Target, a Streptococcus transposase (possibly a single domain of it): MNSPITSIPGIGSRLGAIILAEIKTIHNFKNPNQLQAFAGLDPAIYQSGQMDNTGHMVKRGSSYLRYALIQAAKLISMYSPHFKAYLRLKISQGKHYNVAVTLVAKKLIRIIYHLLKNNQTFDEAKLR

Starting design, an 85-residue minibinder: SFLVKLLERFLDEQSKDKNPEDAEIWAENFASIVVAFVRSREELEELIDIAKKALKKTKDKKFRKALKKLIKKLKKEMKKFDKKQ

Here is the predicted structure of the unmutated complex.
Amino acid sequence: MNSPITSIPGIGSRLGAIILAEIKTIHNFKNPNQLQAFAGLDPAIYQSGQMDNTGHMVKRGSSYLRYALIQAAKLISMYSPHFKAYLRLKISQGKHYNVAVTLVAKKLIRIIYHLLKNNQTFDEAKLR
Amino acid sequence: SFLVKLLERFLDEQSKDKNPEDAEIWAENFASIVVAFVRSREELEELIDIAKKALKKTKDKKFRKALKKLIKKLKKEMKKFDKKQ
Repeated sequence: MNSPITSIPGIGSRLGAIILAEIKTIHNFKNPNQLQAFAGLDPAIYQSGQMDNTGHMVKRGSSYLRYALIQAAKLISMYSPHFKAYLRLKISQGKHYNVAVTLVAKKLIRIIYHLLKNNQTFDEAKLR
Repeated sequence: SFLVKLLERFLDEQSKDKNPEDAEIWAENFASIVVAFVRSREELEELIDIAKKALKKTKDKKFRKALKKLIKKLKKEMKKFDKKQ
């Protein structure tokens, strides 16, 4: 696999393949907010499934992308000093574990957007 | 196995960490990763063995509690492979 996102600690060939398959092309997304929304990482809007006009549950964005990002968030929090500190900070602020991991995933998907858009590799030193 | 390497990294970092109250967070994090990625009963046996060896070496009560909880979760996951026939 030849993608800038596999340079991210915790995104190997398996998670990278899922993420790239769900995004298809980064040009489908005008900005990082669209990609984050597509990944279902806006919890205030979609705490439960969305119903269509027929009463059936309608998937908001890609659950496969969300799943992959949640796993990547857990992994990068074990590899990256920056993300480890970020997760620890959110827990110390009283956030539940699942909420804290989701916040890591939100930060991560915005980085993924930048790397894909600009064809750049991950650089720990550039994290803020 | 990347899971084995990841567990060994976690254990090494925790043995060096003078602030062990986060051990349960990292153990929960790792257990969740194992559930997502483990592919065989043999891999789980190896992970359990490594965690048990670390438990014997560790005196810190919070780290010991985290390791016991991790081992319990790994054994539960191993039972799923045993139920598959």

The site lay on target helices. It combined the hydrophobic side chains of L15, L75, M78, Y79, L87, I91 and Y97 with polar Q71 and S77 and the positive charges of R14, K74, K84 and R88. The binder approached it mainly with its first two helices. All structures and binding effects described here were computed, and experiments would be needed to confirm them. Each mutant was compared with the current lead, initially the starting design.

## Mutant N29E/F30A

N29E/F30A was a far poorer predicted binder. In the binder's second helix, N29 had hydrogen-bonded to the backbone of target K74 and to Y97, while F30 had rested against target M78. The mutant could not be placed reliably on the target. Either the altered hydrogen-bonding group or the missing ring could have been responsible.

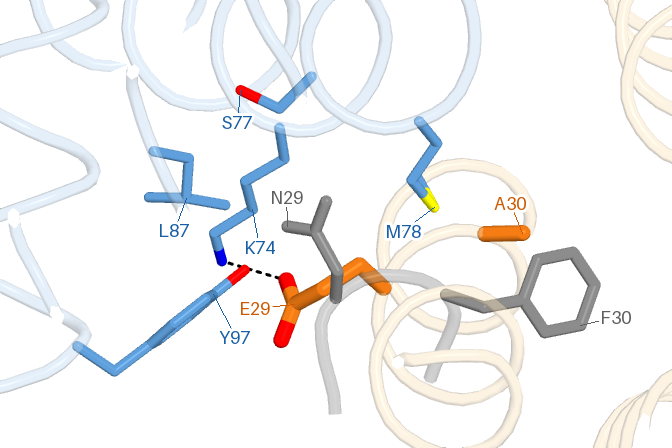
N29E/F30A near target K74, M78 and Y97, with old side chains in gray, new ones in orange and target residues in blue. Throughout, dashed lines are the polar contacts of just the one model drawn; the discussion ignores those that don't recur across predictions.

## Mutant N29A

The predicted effect of N29A alone was strongly negative, again leaving no dependable binding geometry. Alanine cannot make the side-chain hydrogen bonds that asparagine offered to target K74 and Y97, and it fills less space between them. This suggested that N29 helped fix the second helix in position.

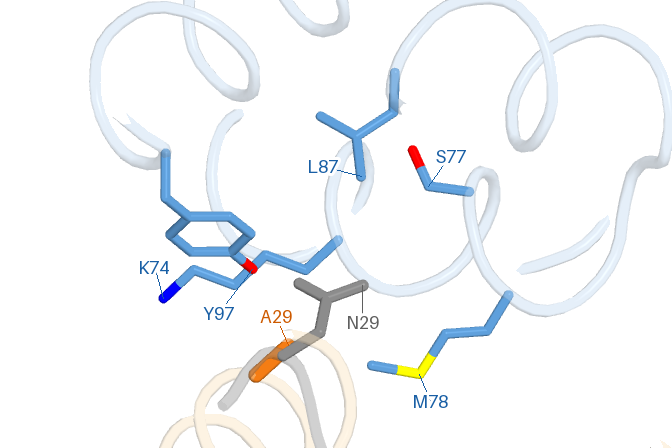
N29A beside target K74, M78 and Y97.

## Mutant E13P

E13P, in the first helix, was predicted to be tolerated, with no clear gain, and was not kept. It removed a salt bridge to target K84, and binder N29 lost its backbone hydrogen bond to target K74. New contacts may have compensated: binder D17 formed a backbone hydrogen bond with target K84, and binder I25 reached target L87.

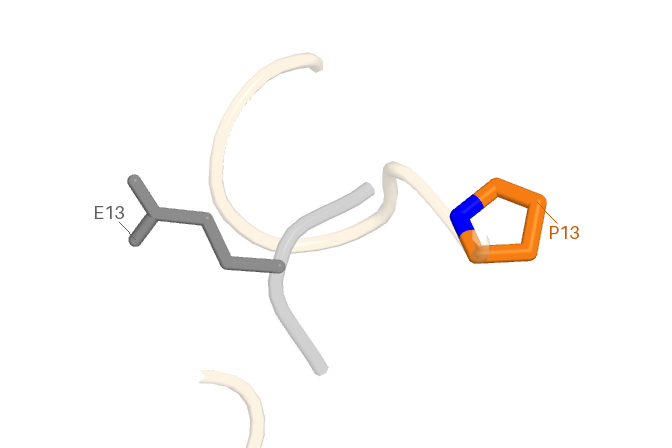
E13P, with the old binder superimposed on the new pose and no target residue near enough to draw.

## Mutant F30I

With F30I, the modelled interface was about as good as before, and the current lead stayed. Isoleucine lay against target M78 as phenylalanine had, although binder R9 lost a hydrogen bond to the backbone of target Y79. An aliphatic side chain apparently served as well as a ring here.

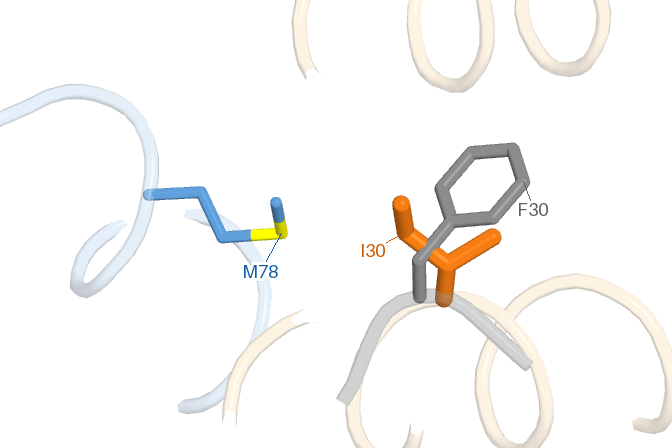
F30I next to target M78.

## Mutant F2I

F2I was predicted to be severely damaging. Binder F2, at the start of the first helix, had only grazed target L75, yet the mutant had no reliable pose. So slight a contact did not explain the loss, although the ring may have supported the binder's own fold.

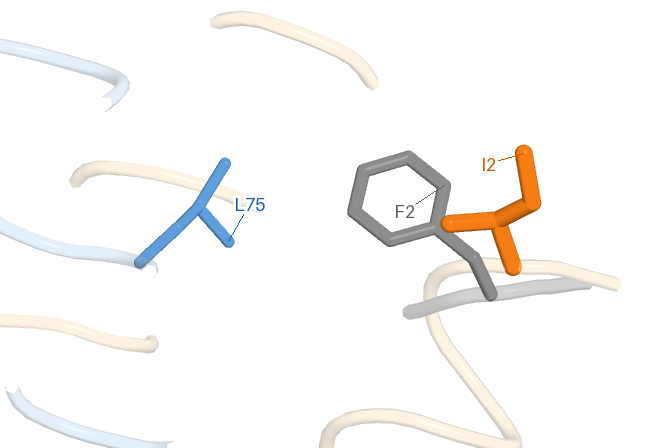
F2I near target L75.

## Mutant D17N/E28I

D17N/E28I was a better predicted binder and became the current lead. In the loop, N17 gave up the salt bridge that D17 had made with target R88. On the second helix, I28 retained the contact with target Y97, which binder S32 now also touched. Isoleucine plausibly suited the tyrosine ring better than a charged glutamate, but the two mutations' contributions could not be separated.

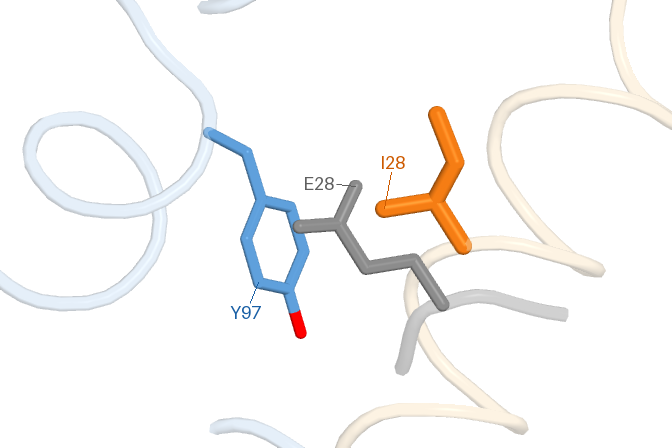
E28I against target Y97.

## Mutant L6N

The modelled interface deteriorated with L6N. Leucine in the first helix had nestled against target M78 and Y79. Asparagine still touched M78 and hydrogen-bonded to Y79, but neither it nor binder R9 packed against that tyrosine any longer. The new hydrogen bond seemed a poor exchange for nonpolar contact.

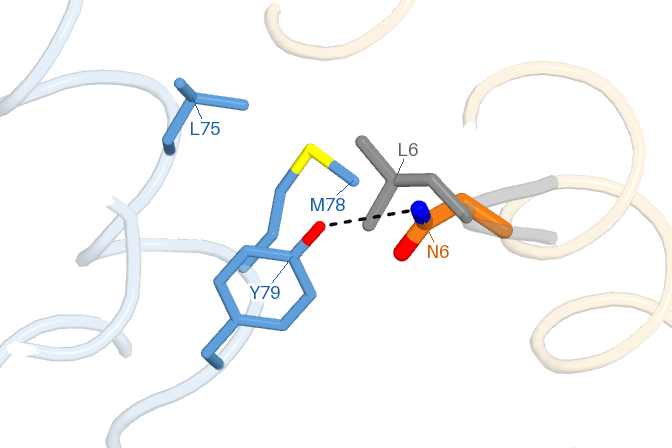
L6N beside target L75, M78 and Y79.

## Mutant F2K/F30P

F2K/F30P was computed to be highly unfavorable, and its placement on the target was uncertain. It put a charge where binder F2 had brushed target L75, and a proline within the second helix where F30 had met target M78. Proline lacks the backbone NH needed for helical hydrogen bonding, but position 2 had also proved sensitive, so neither mutation could be singled out.

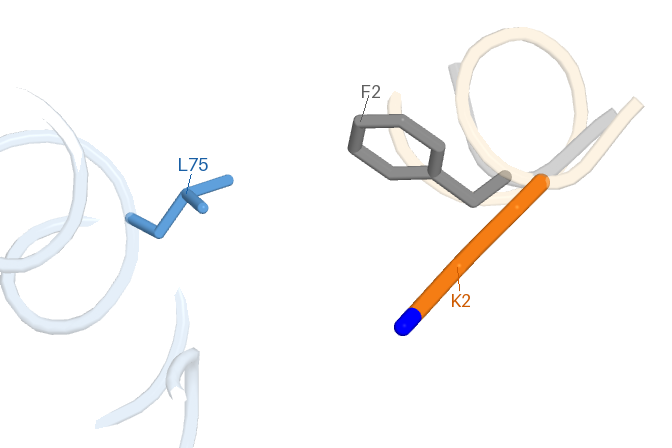
F2K near target L75, with the mutant superimposed on the earlier design's pose.

## Mutant F37T

F37T made a much poorer predicted binder. From the far end of the second helix, F37 had spanned target R14, Q71 and L75, whereas threonine kept no consistent target contact. The small, polar side chain was probably too short to cover this patch.

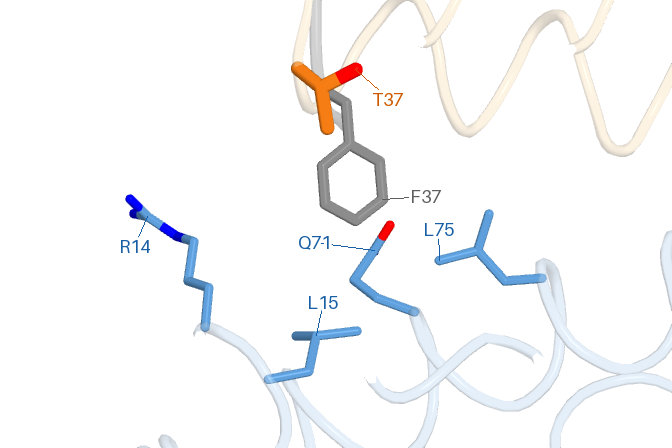
F37T facing target R14, L15, Q71 and L75.

## Mutant L6P

For L6P, the predicted effect was sharply negative, and no trustworthy pose emerged. Proline removed the leucine that had covered target M78 and Y79 and probably distorted the first helix too, which could explain why it fared worse than asparagine.

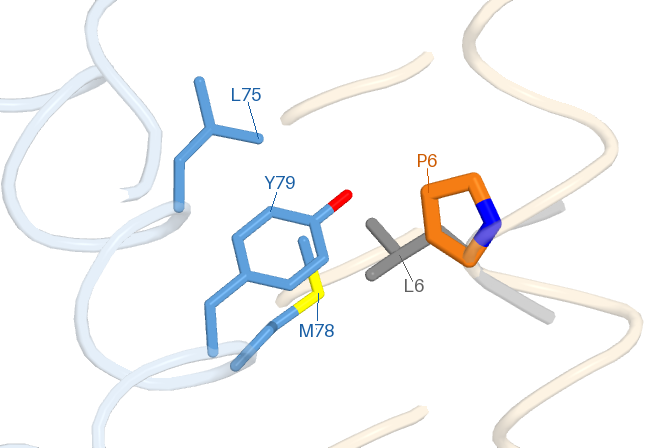
L6P near target L75, M78 and Y79.

## Mutant I33R

I33R was predicted to be very damaging. Binder I33, on the second helix, had fitted against target K74, L75 and M78, and the mutant could not be positioned with confidence. Arginine would have brought a long, positively charged side chain into a largely nonpolar space beside a lysine, a likely mismatch of both shape and charge.

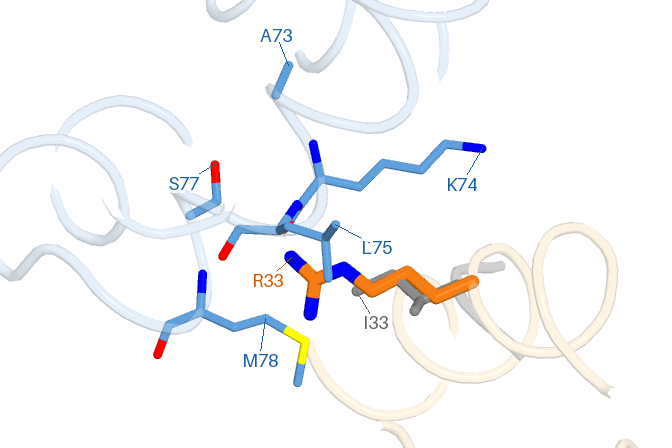
I33R by target K74, L75 and M78, with the mutant superimposed on the earlier design's pose.

## Mutant Q14E

Q14E was computed to be favorable and joined D17N/E28I in the current lead. Neither side chain at this first-helix position made steady target contact in these models. Elsewhere, binder R9 and F10 gained contacts with target M78, while F30 and I33 lost theirs. Added negative charge may have suited the basic site, but direct contacts did not account for the gain.

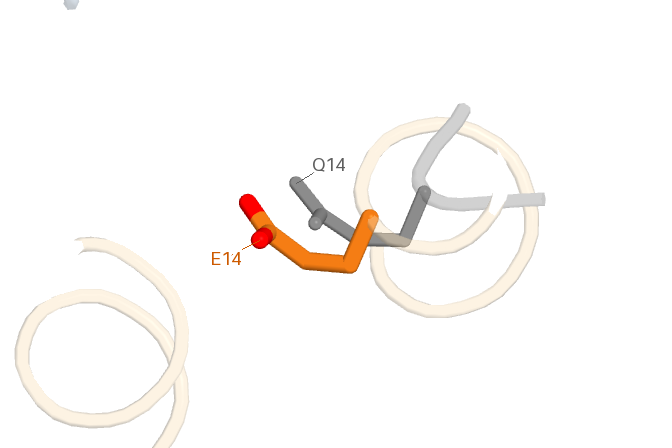
Q14E, with no target residue close enough to be shown.

## Mutant F10M/N29M

F10M/N29M was a poorer predicted binder. In the first helix, M10 only skimmed target M78, which F10 had packed against. M29 touched target K74, M78, L87 and Y97 but lacked both of asparagine's hydrogen bonds. Losing those bonds, the ring, or both may have outweighed the wider nonpolar contact.

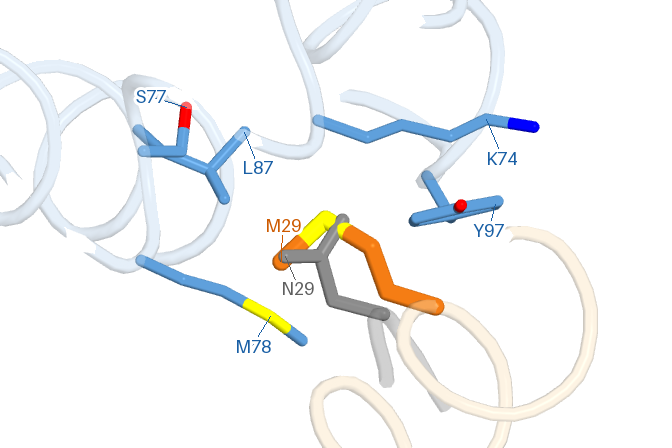
N29M among target K74, M78, L87 and Y97.

## Mutant F37M

With F37M, the modelled interface deteriorated markedly. Methionine preserved the contacts of binder F37 with target L15 and L75 but lost the one with Q71. Together with the threonine result, this suggested that the patch needed a broad, rigid ring and that hydrophobicity alone was insufficient.

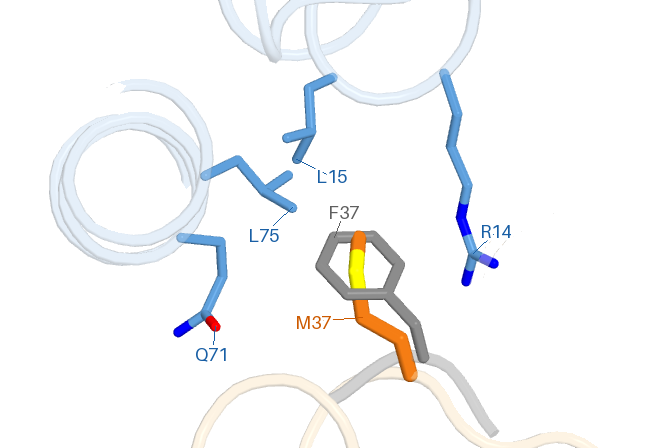
F37M facing target R14, L15, Q71 and L75.

## Mutant I25K

The predicted effect of I25K was heavily negative. Binder I25, early in the second helix, had leaned on target I91, and the mutant yielded no credible pose. Lysine probably disrupted this hydrophobic pairing while adding positive charge near an already basic surface.

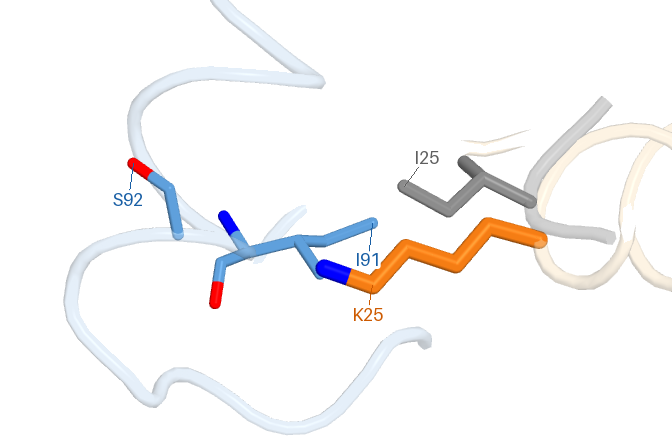
I25K near target I91 and S92, with the mutant superimposed on the earlier design's pose.

## Mutant D22N

D22N was computed to be unfavorable. At the start of the second helix, asparagine still touched target R88 but could not reproduce aspartate's salt bridge. Because the two side chains are nearly the same size, the comparison pointed to the value of the charge.

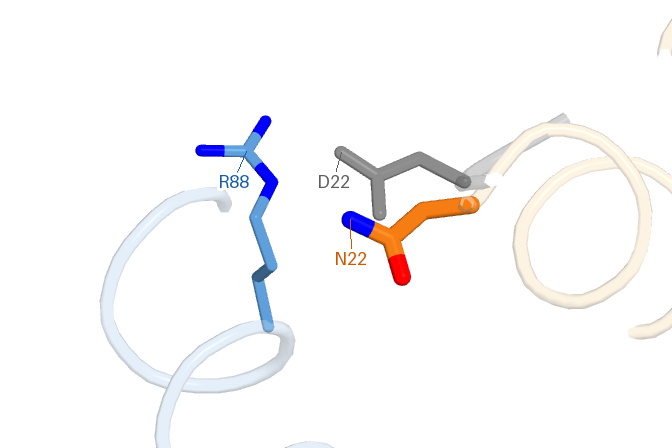
D22N beside target R88.

## Mutant N17D/I28Q

N17D/I28Q was a poorer predicted binder than the current lead. Restoring aspartate in the binder's loop did not restore its salt bridge to target R88, while Q28 touched target Y97 as I28 had. A preference for a nonpolar partner at Y97 would fit both this result and D17N/E28I, but again two positions had changed together.

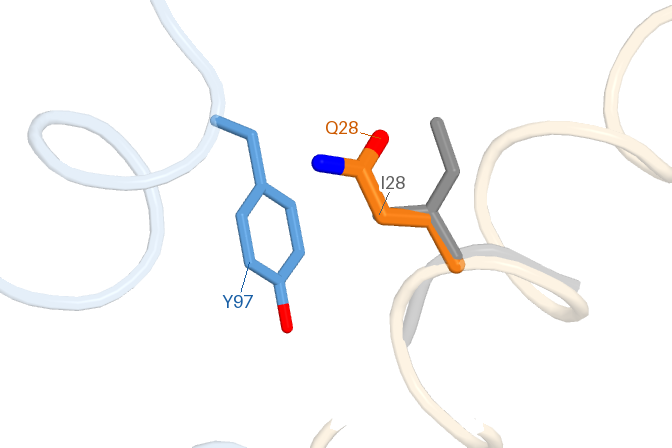
I28Q against target Y97.

## Mutant E13I

E13I was predicted to be damaging. The salt bridge from binder E13 to target K84 gave way to a glancing contact. Proline had been tolerated here in the starting design, but with a new backbone hydrogen bond to K84. Isoleucine gained no such replacement, which may explain the difference.

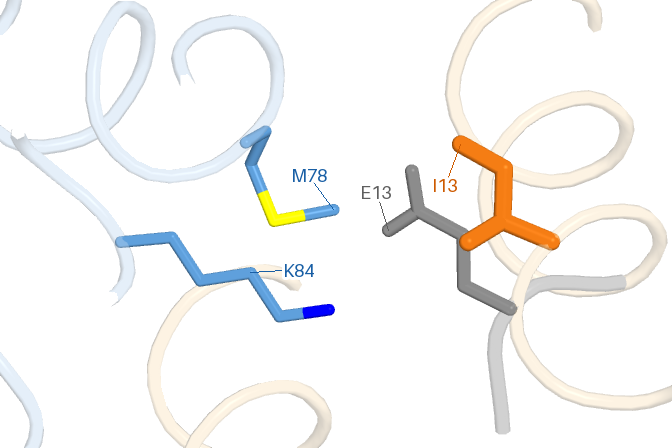
E13I near target M78 and K84.

## Mutant W26M

W26M was predicted to be advantageous and became the current lead. On the second helix, tryptophan had touched target S77, M78, K84 and L87, whereas methionine touched only M78 and K84. Meanwhile, binder I25 reached target Y97 and F30 regained target M78. The slimmer, flexible side chain may have let its neighbors settle more closely.

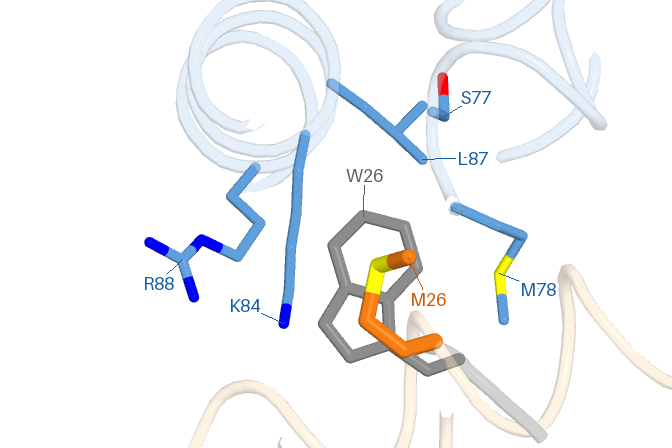
W26M among target S77, M78, K84, L87 and R88.

## What the predictions favored

The best design carried Q14E/D17N/W26M/E28I and was a far better predicted binder than the starting design, with a confidently modelled interface.

Final design: SFLVKLLERFLDEESKNKNPEDAEIMAINFASIVVAFVRSREELEELIDIAKKALKKTKDKKFRKALKKLIKKLKKEMKKFDKKQ

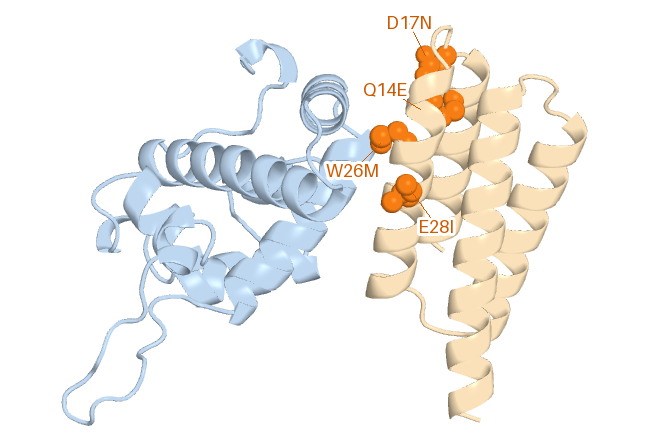
The final complex, with the target in pale blue, the binder in pale orange and side chains differing from the start as orange spheres.

The predictions favored a hydrophobic face centered on target M78 and L75. On the binder, this meant leucine at position 6, isoleucine at 33 and phenylalanine at 37. Position 30 accepted phenylalanine or isoleucine, and methionine was preferred to tryptophan at 26. Binder I25 and I28 supplied nonpolar partners for target I91 and Y97, although the benefit of I28 was never isolated. Binder F2 also appeared important despite its minimal contact.

The favored polar residues had specific partners. Binder N29 hydrogen-bonded to the backbone of target K74 and to Y97, D22 paired with target R88, and E13 paired with target K84, joined by E14 in the final model.

The models argued against positive charges at binder positions 25 and 33, polar or proline replacements for L6, smaller side chains at 2 and 37, and removing the amide of N29 or the charge of D22.